# Antibody contacts on a helical HEPN domain surface

This site asks an antibody to cover a helical surface rich in alanine and valine while accommodating the charged side chains around it and a polar loop to one side. Small nonpolar residues offer little to grip, and polar groups are costly to bury without a partner. The target is a SAV-6107-like HEPN domain-containing protein from Actinomycetota. All structures here are modeled, so every effect on binding is a prediction rather than a measurement.

Target sequence: MTTGNAIETKVVVDAHRLLDQAIRIADDGDLVADRAERYRLYYLAALRTAGAALAVLESRRRAPRGQRNAWVRLGAQGSTAPESGVERFADFFAAHSVVRQRIETGLVHDVEQAAVARLRVGLTDFIATTESILADYEQGKASSESRTA

Starting antibody Fv: VH: DVQLQESGPSLVKPSQTLSLTCSVTGDSITDILRSWIRKFPGNRLEYMGFVFDEVLKGYNPSLKSRISITRDTSKNQYYLDLNSVTTEDTATYYCANRQLSYWGQGTLVTVSA VL: DIVLTQSPATLSVTPGNSVSLSCRASQSVSVGLHWYQQKSHESPRLLIKYASTLESGIPSRFSGSGSGTDFTLSINSVETEDFGMYFCQQRDQFPYTFGGGTKLEIK

Predicted complex (target, then binder):
Amino acid sequence: MTTGNAIETKVVVDAHRLLDQAIRIADDGDLVADRAERYRLYYLAALRTAGAALAVLESRRRAPRGQRNAWVRLGAQGSTAPESGVERFADFFAAHSVVRQRIETGLVHDVEQAAVARLRVGLTDFIATTESILADYEQGKASSESRTA
Amino acid sequence: DVQLQESGPSLVKPSQTLSLTCSVTGDSITDILRSWIRKFPGNRLEYMGFVFDEVLKGYNPSLKSRISITRDTSKNQYYLDLNSVTTEDTATYYCANRQLSYWGQGTLVTVSA
Amino acid sequence: DIVLTQSPATLSVTPGNSVSLSCRASQSVSVGLHWYQQKSHESPRLLIKYASTLESGIPSRFSGSGSGTDFTLSINSVETEDFGMYFCQQRDQFPYTFGGGTKLEIK
């Protein structure tokens, strides 16, 4: 079995693009007064962050074709690569997806500030974890046991 | 180790509210999604809903507005309230974590006049 | 709601033989399909998550496969403690629905 995974330039470019989009969407959300719109933007940023993480993780462990639910995909990758730390985010954001769906269908008009704040904190942590995943990939590492500062 | 235990009445009359408690030991309920599931006679399972906190929760639409899931972190407990019950709500009720990797032992609730 | 159809409803097997249990979804659930065992007088136990990932502490004779709409739980060399009910559950779309179950019984 060959050592190390080859770094694919397309994976790196795609992951950085998605992560940059996530950060910008989150920053835009920070400027929005309407809580429901902020909640929507933070969730959208989380989806972009998941796309970045999955670009790396699925390049190493191929996923079945046709999977559309980012949180299911992320959970599957996290369950087989627990060092990535993404399984807990899959559960967290899947729960938020239920709330977001109710907001988008008009079933919930008021979103509590606590829910928006909790989503934003989780998004910040997920972006940081995804940055670490991408950094490890760019260094050619398969494990997080050793990292450069 | 993590243990979950359901408690509450085993018999409830139609139109009343079914109220159950899930007591958790060996794990904090803070920052962890918790679930209620029920098993009807005939081995049909239904996911009833989840709670994370007062705002992050989700209920099976089949239960409409009859269901409420709440928590008390100081007691490390979470609760199921199901109002306006009928005999069709007779089931074994389980509490579990969101991933359903830890389940309580279950409690049979019979709805009968 | 996504309907999960399990077949067969009952499967009789002699210990030592291998079996496969089917779960079919009414629409794609990607790999968001999980398997549970429930023995008589016990609570359900998670066996397989995300179609194919074995839960910690579950014997390696259990395995899962499939994605999309068609899923299989396989038990290689059934043991006497394996008899009971088996349920699939999808966690792709809320509400998370269960299949009707397959009863595995001694032949």

HC and LC mark the antibody's heavy and light chains, each numbered sequentially; residues without a chain label belong to the target. Each step is compared with the reference, the best design up to that point.

## The Ala95 and Ser79 helices

Step 1 combines HC Leu33Trp and HC Gly58Tyr, for a large predicted loss. The tryptophan touches Ala95, as the leucine did. The tyrosine reaches Val98, which the glycine did not, but HC Phe50 loses its own contact there. The added rings may crowd each other or their neighbors in this setting.

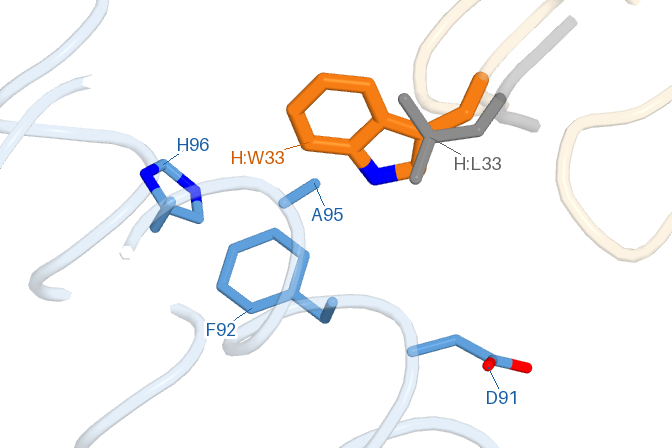
HC Leu33Trp near target Asp91, Phe92, Ala95 and His96, with the old side chain gray, the new one orange and target residues blue. Throughout, dashed lines are the polar contacts of just the one model drawn; the discussion ignores those that don't recur across predictions.

In step 2, LC Tyr50Trp, LC Thr53His and LC Asp92Ser lower predicted affinity. LC Trp50 keeps Val72, Gly75 and Ala76 and hydrogen-bonds to Glu87 and the Gly75 backbone, but gives up Ser79. LC His53 retains the hydrogen bond to Ser79 and adds Ala76 and Thr80. LC Ser92 bonds further with Asn69 but leaves Val72, while LC Val31 loses its packing against Gln67. The new hydrogen bonds apparently do not repay the altered fit.

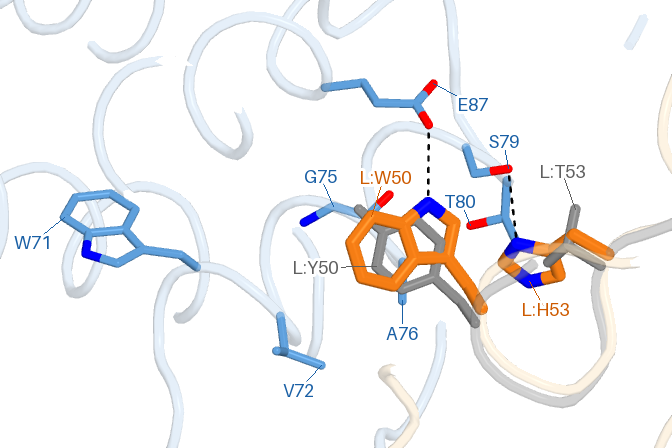
LC Tyr50Trp and LC Thr53His beside target Val72, Gly75, Ala76, Ser79, Thr80 and Glu87.

## Around Val98, Val72 and Arg118

Step 3 brings HC Phe50His, LC Ser30Tyr and LC Phe94Tyr, and predicted affinity falls sharply. In the reference, both phenylalanines meet Val98, HC Phe50 also covers Ala95, and LC Ser30 lies against Gln67. The variant cannot be placed reliably on the target. More polar rings may suit the nonpolar patch poorly, although the bulk added beside the loop could also be responsible.

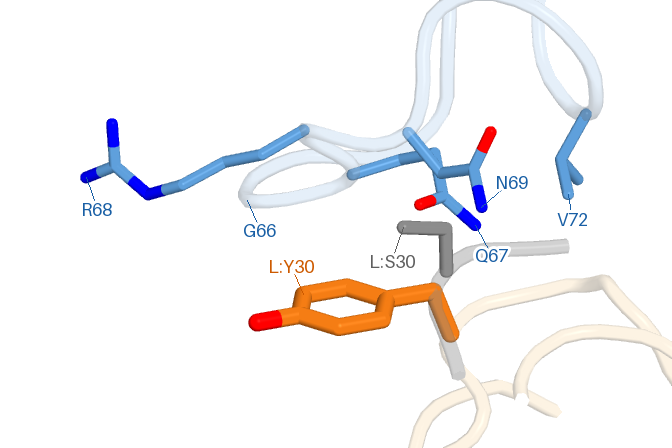
LC Ser30Tyr at the target loop Gly66 to Asn69, with Val72.

HC Phe52Val, LC Gly32Phe and LC Phe94Tyr, in step 4, are predicted to be very harmful. The model settles on no dependable binding arrangement. Valine removes a ring that lay against Arg118, while phenylalanine puts one where LC Gly32 only grazed Val72, possibly without room for it.

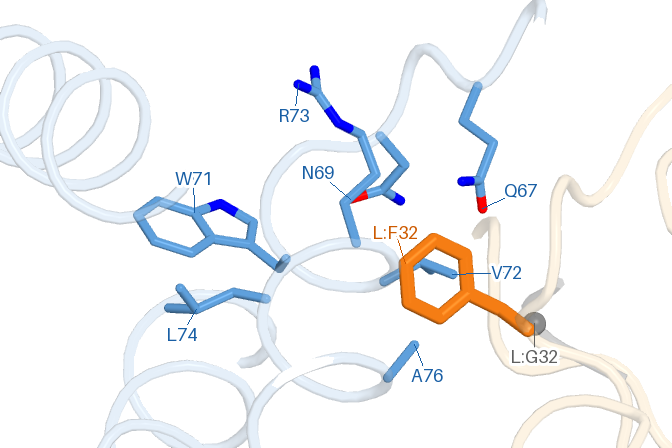
LC Gly32Phe, with the variant laid onto the earlier design's pose, near target Gln67, Asn69, Trp71, Val72 and Ala76.

Step 5 tries HC Asp31Lys, HC Leu56Glu and LC Ser52Val, with a large predicted loss and no trustworthy placement. Lysine puts a positive charge where aspartate formed a salt bridge with Arg118, and glutamate puts a negative one where leucine rested on Ala95 and His96. Either is a plausible cause. LC Ser52 had no consistent contact to lose.

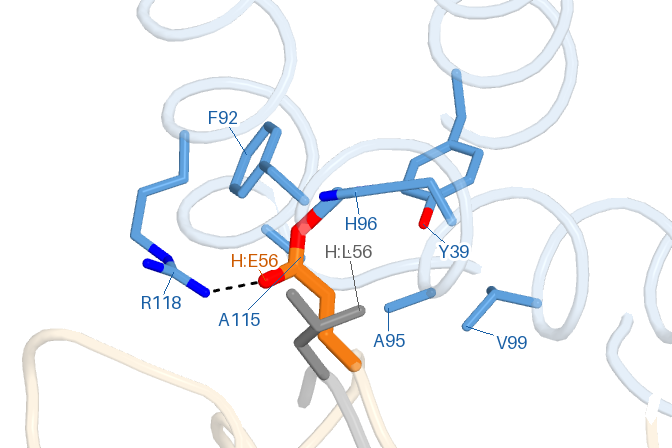
HC Leu56Glu among target Phe92, Ala95, His96, Val99, Ala115 and Arg118.

With HC Asp53Ser and LC Tyr50Leu in step 6, predicted affinity drops steeply, and the docking is uncertain. Serine cannot reproduce the aspartate's salt bridge to Arg118. Leucine probably cannot match the tyrosine's flat coverage of Val72, Gly75, Ala76 and Ser79. The two costs cannot be separated.

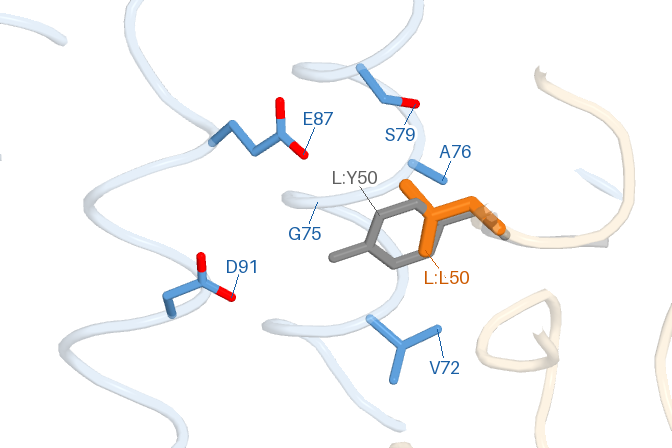
LC Tyr50Leu, with the variant laid onto the earlier design's pose, facing target Val72, Gly75, Ala76 and Ser79.

Step 7 makes HC Phe50Tyr, HC Arg98Lys and LC Tyr96Phe, a set predicted to be very harmful. No reliable complex emerges. A hydroxyl is added to the ring over Ala95 and Val98, and one is removed from LC Tyr96, at the fringe of Ala94 and Val98. Lysine keeps the charge that paired with Asp91 but lacks arginine's broad bonding group. Even conservative changes may disturb this center.

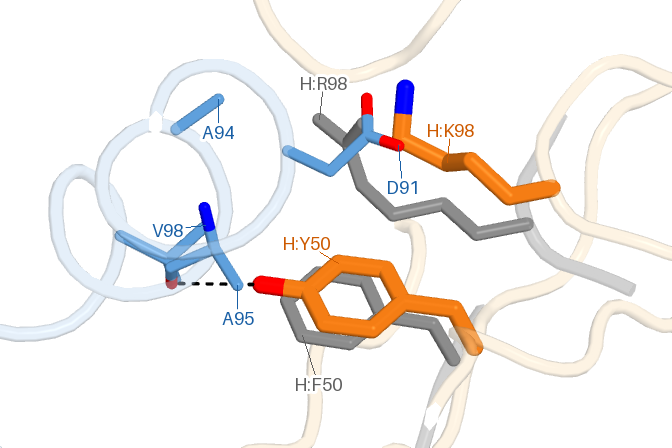
HC Phe50Tyr and HC Arg98Lys against target Asp91, Ala94, Ala95 and Val98.

## The Gln67 loop and the Asp91 patch

Step 8 introduces HC Leu56Ile, LC Ser30Asp and LC Gln93Asp, giving a predicted gain and a new reference. LC Asp30 keeps the Gln67 contact and adds hydrogen bonds to the backbone of Arg68 and Asn69. A carboxylate suits exposed backbone NH groups, making this a likely contributor, though it is not tested alone. HC Ile56 keeps His96 and trades Ala95 for Arg118, and LC Asp93 merely brushes Gln101. Elsewhere, HC Gln99 gains a hydrogen bond to Glu87, while LC Val31 and LC Asp92 lose some packing.

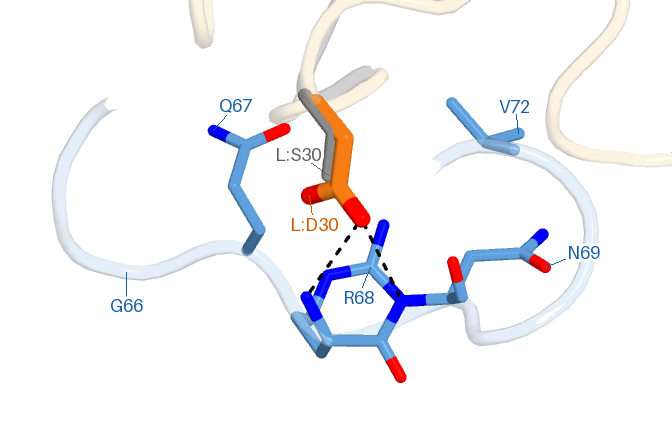
LC Ser30Asp beside target Gly66, Gln67, Arg68 and Asn69.

HC Phe50Ser with LC Ser28Met, step 9, produces a large predicted loss. Methionine turns a marginal approach to Arg68 into real packing, but serine abandons Ala95 and Val98. Losing that nonpolar cover is the likelier cause, consistent with the earlier sets that put histidine or tyrosine there.

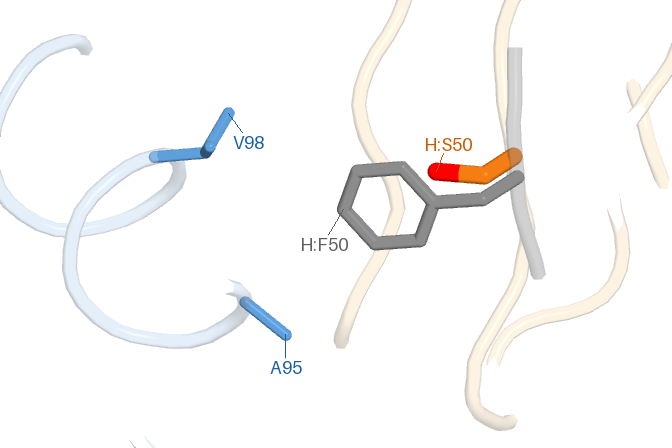
HC Phe50Ser opposite target Ala95 and Val98.

In step 10, HC Ile32Gly, HC Leu33Trp and HC Gln99Pro raise predicted affinity, and all are carried forward. Where leucine met only Ala95, the tryptophan now spans Asp91, Ala94 and Ala95 and hydrogen-bonds to the Asp91 backbone. HC Phe52 also reaches Ala95. Proline forfeits the glutamine's bonds to Glu87 and Asp91, and HC position 32 stays off the target. Since the same tryptophan fared badly in step 1, its surroundings seem to matter: the glycine or proline may let the indole settle differently.

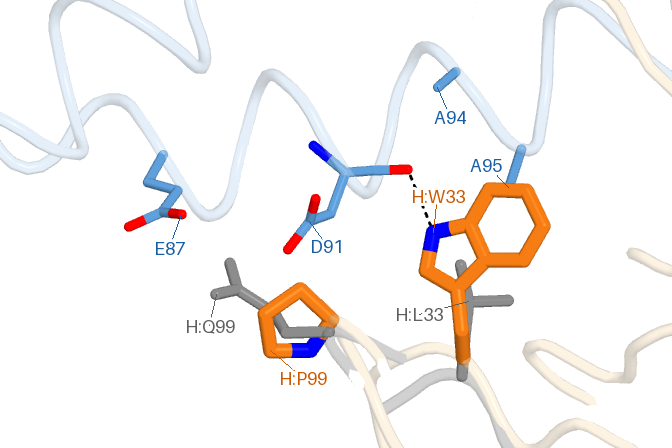
HC Leu33Trp and HC Gln99Pro near target Glu87, Asp91, Ala94 and Ala95.

Step 11 applies HC Phe52Tyr, LC Asp30Gly and LC Tyr96Arg, and predicted affinity falls a long way. HC Tyr52 preserves the contacts with Phe92 and Ala95. Glycine loses the bonds to the Arg68 and Asn69 backbone, and LC Val31 and LC Asp92 also shed hydrogen bonds to this loop. LC Arg96 finds no lasting partner, where tyrosine skimmed Ala94 and Val98. A new backbone bond from LC Val29 to Gln67 and a salt bridge from LC Arg91 to Asp91 do not compensate. A loosened hold on the loop may explain much of this.

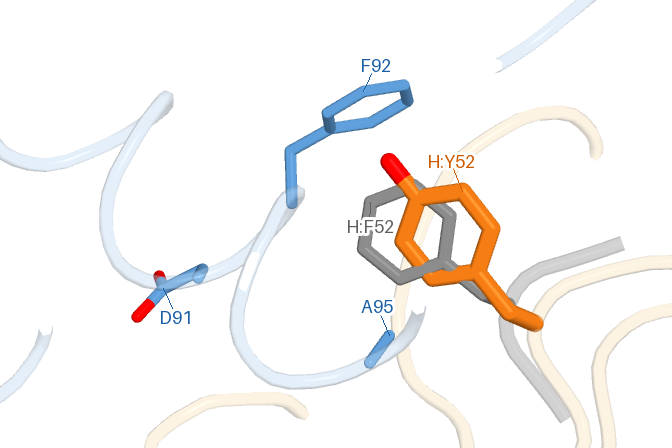
HC Phe52Tyr beside target Asp91, Phe92 and Ala95.

For step 12, LC Val31His and LC Asp93Asn are predicted to be harmful. Histidine still touches Pro64 but loses the backbone hydrogen bond to Gln67, perhaps because it displaces the antibody loop. LC position 93 remains only loosely near Gln101, although its lost charge could matter.

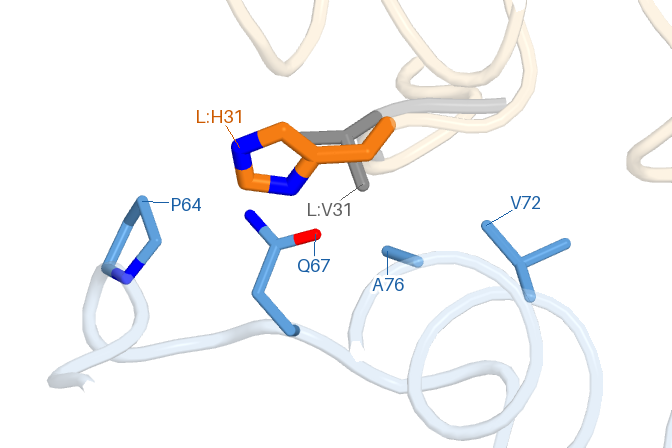
LC Val31His near target Pro64, Gln67, Val72 and Ala76.

## The HC CDR2 flank and the LC rim

Step 13 pairs HC Val55Ile with LC Tyr50Glu, for a large predicted loss. Isoleucine retains Glu112, Ala114 and Ala115 but loses Arg118. Glutamate keeps only Ala76 of the tyrosine's footprint. Nearby, LC Lys49 loses its salt bridge to Glu87 and LC Thr53 its packing against Ser79. An acid probably fits poorly on this largely nonpolar surface near Glu87.

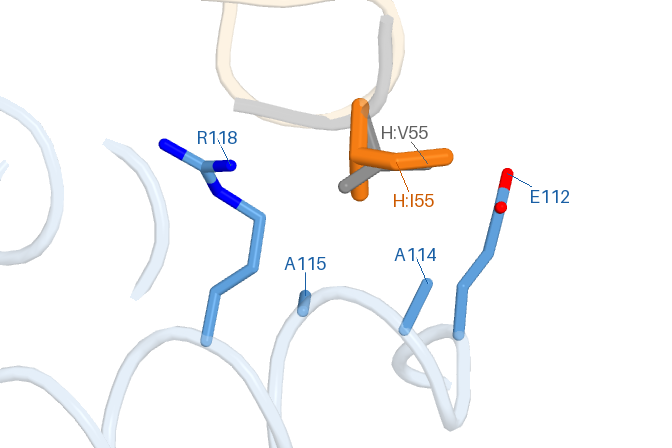
HC Val55Ile beside target Glu112, Ala114, Ala115 and Arg118.

HC Glu54Asp, HC Ile56Val and LC Phe94Tyr, step 14, are predicted to be harmless, with no clear benefit, so the reference stays. The shorter acid loses the salt bridge to Arg118. Valine keeps Ala95 and His96, both touched by isoleucine in the present reference, and adds Ala115. Tyrosine still meets Val98, which suggests that the other substitutions drove the losses in steps 3 and 4.

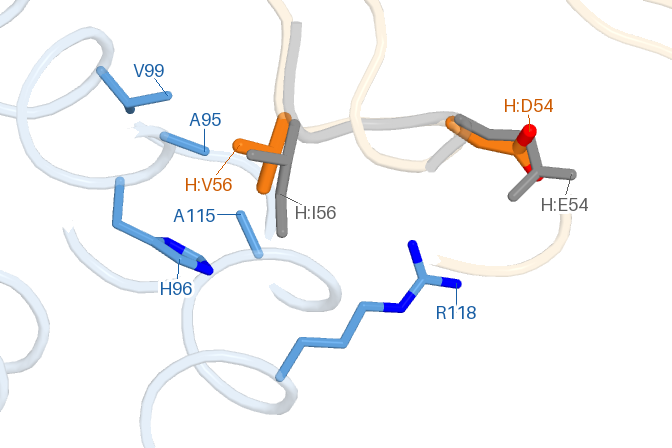
HC Ile56Val and HC Glu54Asp near target Ala95, His96, Val99, Ala115 and Arg118.

Step 15 joins HC Glu54Gly to HC Gly58Tyr, and predicted affinity rises, making this the reference. Glycine surrenders the Arg118 salt bridge, while tyrosine rests against Val98, which the old glycine scarcely reached. HC Pro99 gains contact with Asp91, and HC Val55 leaves Glu112. Unlike in step 1, HC Phe50 keeps Val98, so the tyrosine plausibly adds to that cover instead of displacing it.

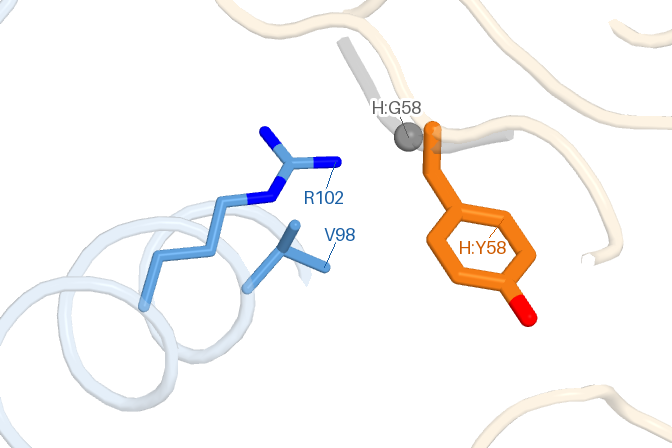
HC Gly58Tyr beside target Val98 and Arg102.

In step 16, LC Asp30Pro, LC Val31Asn and LC Thr53Gln bring a large predicted loss. Proline cannot supply the aspartate's bonds to Arg68 and Asn69. Asparagine keeps the Gln67 backbone bond but moves from Pro64 to Asn69 and Val72. Glutamine loses the threonine's hold on Ser79 and Thr80. The antibody shifts on the target, gaining some HC contacts but parting HC Trp33 from Ala94, HC Phe50 from Ala95 and HC Lys57 from Arg102. The LC contacts may therefore help position both chains.

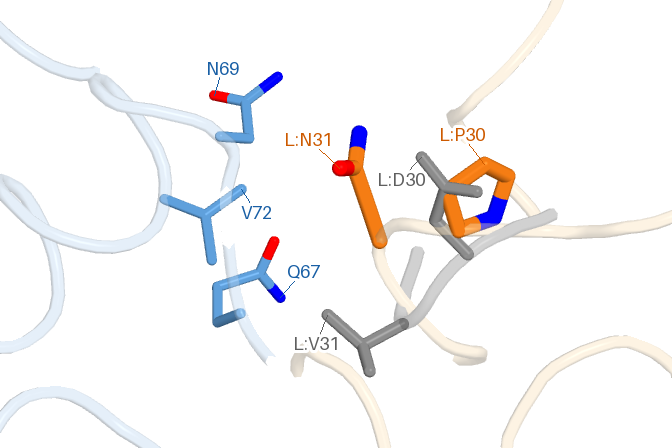
LC Val31Asn and LC Asp30Pro near target Gln67, Asn69 and Val72, with the old binder laid onto the new pose.

## What the site favors

The best design is that of step 15, with a confidently modeled interface and a large predicted gain over the start. It carries HC Ile32Gly, Leu33Trp, Glu54Gly, Leu56Ile, Gly58Tyr and Gln99Pro, with LC Ser30Asp and Gln93Asp.

Its sequence: VH: DVQLQESGPSLVKPSQTLSLTCSVTGDSITDGWRSWIRKFPGNRLEYMGFVFDGVIKYYNPSLKSRISITRDTSKNQYYLDLNSVTTEDTATYYCANRPLSYWGQGTLVTVSA VL: DIVLTQSPATLSVTPGNSVSLSCRASQSVDVGLHWYQQKSHESPRLLIKYASTLESGIPSRFSGSGSGTDFTLSINSVETEDFGMYFCQQRDDFPYTFGGGTKLEIK

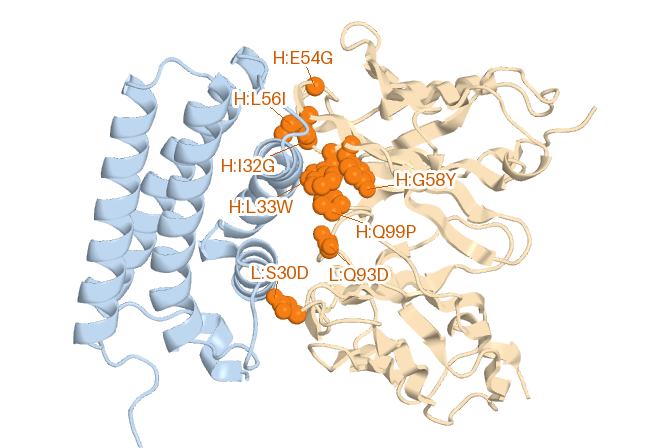
The whole final complex, target pale blue and binder pale orange, with side chains that differ from the start as orange spheres.

The predictions favor aromatic cover from Asp91 to Val98, supplied by HC Trp33, Phe50, Phe52 and Tyr58 and a phenylalanine or tyrosine at LC 94. HC Trp33 and Tyr58 appear to depend on their accompanying substitutions. Branched nonpolar residues at HC 55 and 56 suit Ala115 and His96, and the salt bridge from HC 54 to Arg118 seems dispensable.

On the LC side, they favor Asp30 against the Arg68 and Asn69 backbone, Val31 beside Pro64 and Gln67, Tyr50 across Val72 to Ser79, and Thr53 bonded to Ser79.

They argue against replacing HC Phe50 or LC Tyr50, adding bulk at LC 32, putting charge at HC 56, or removing the hydrogen bonds to the Gln67 loop. Each caution rests on combined substitutions, so the responsible residue remains an inference.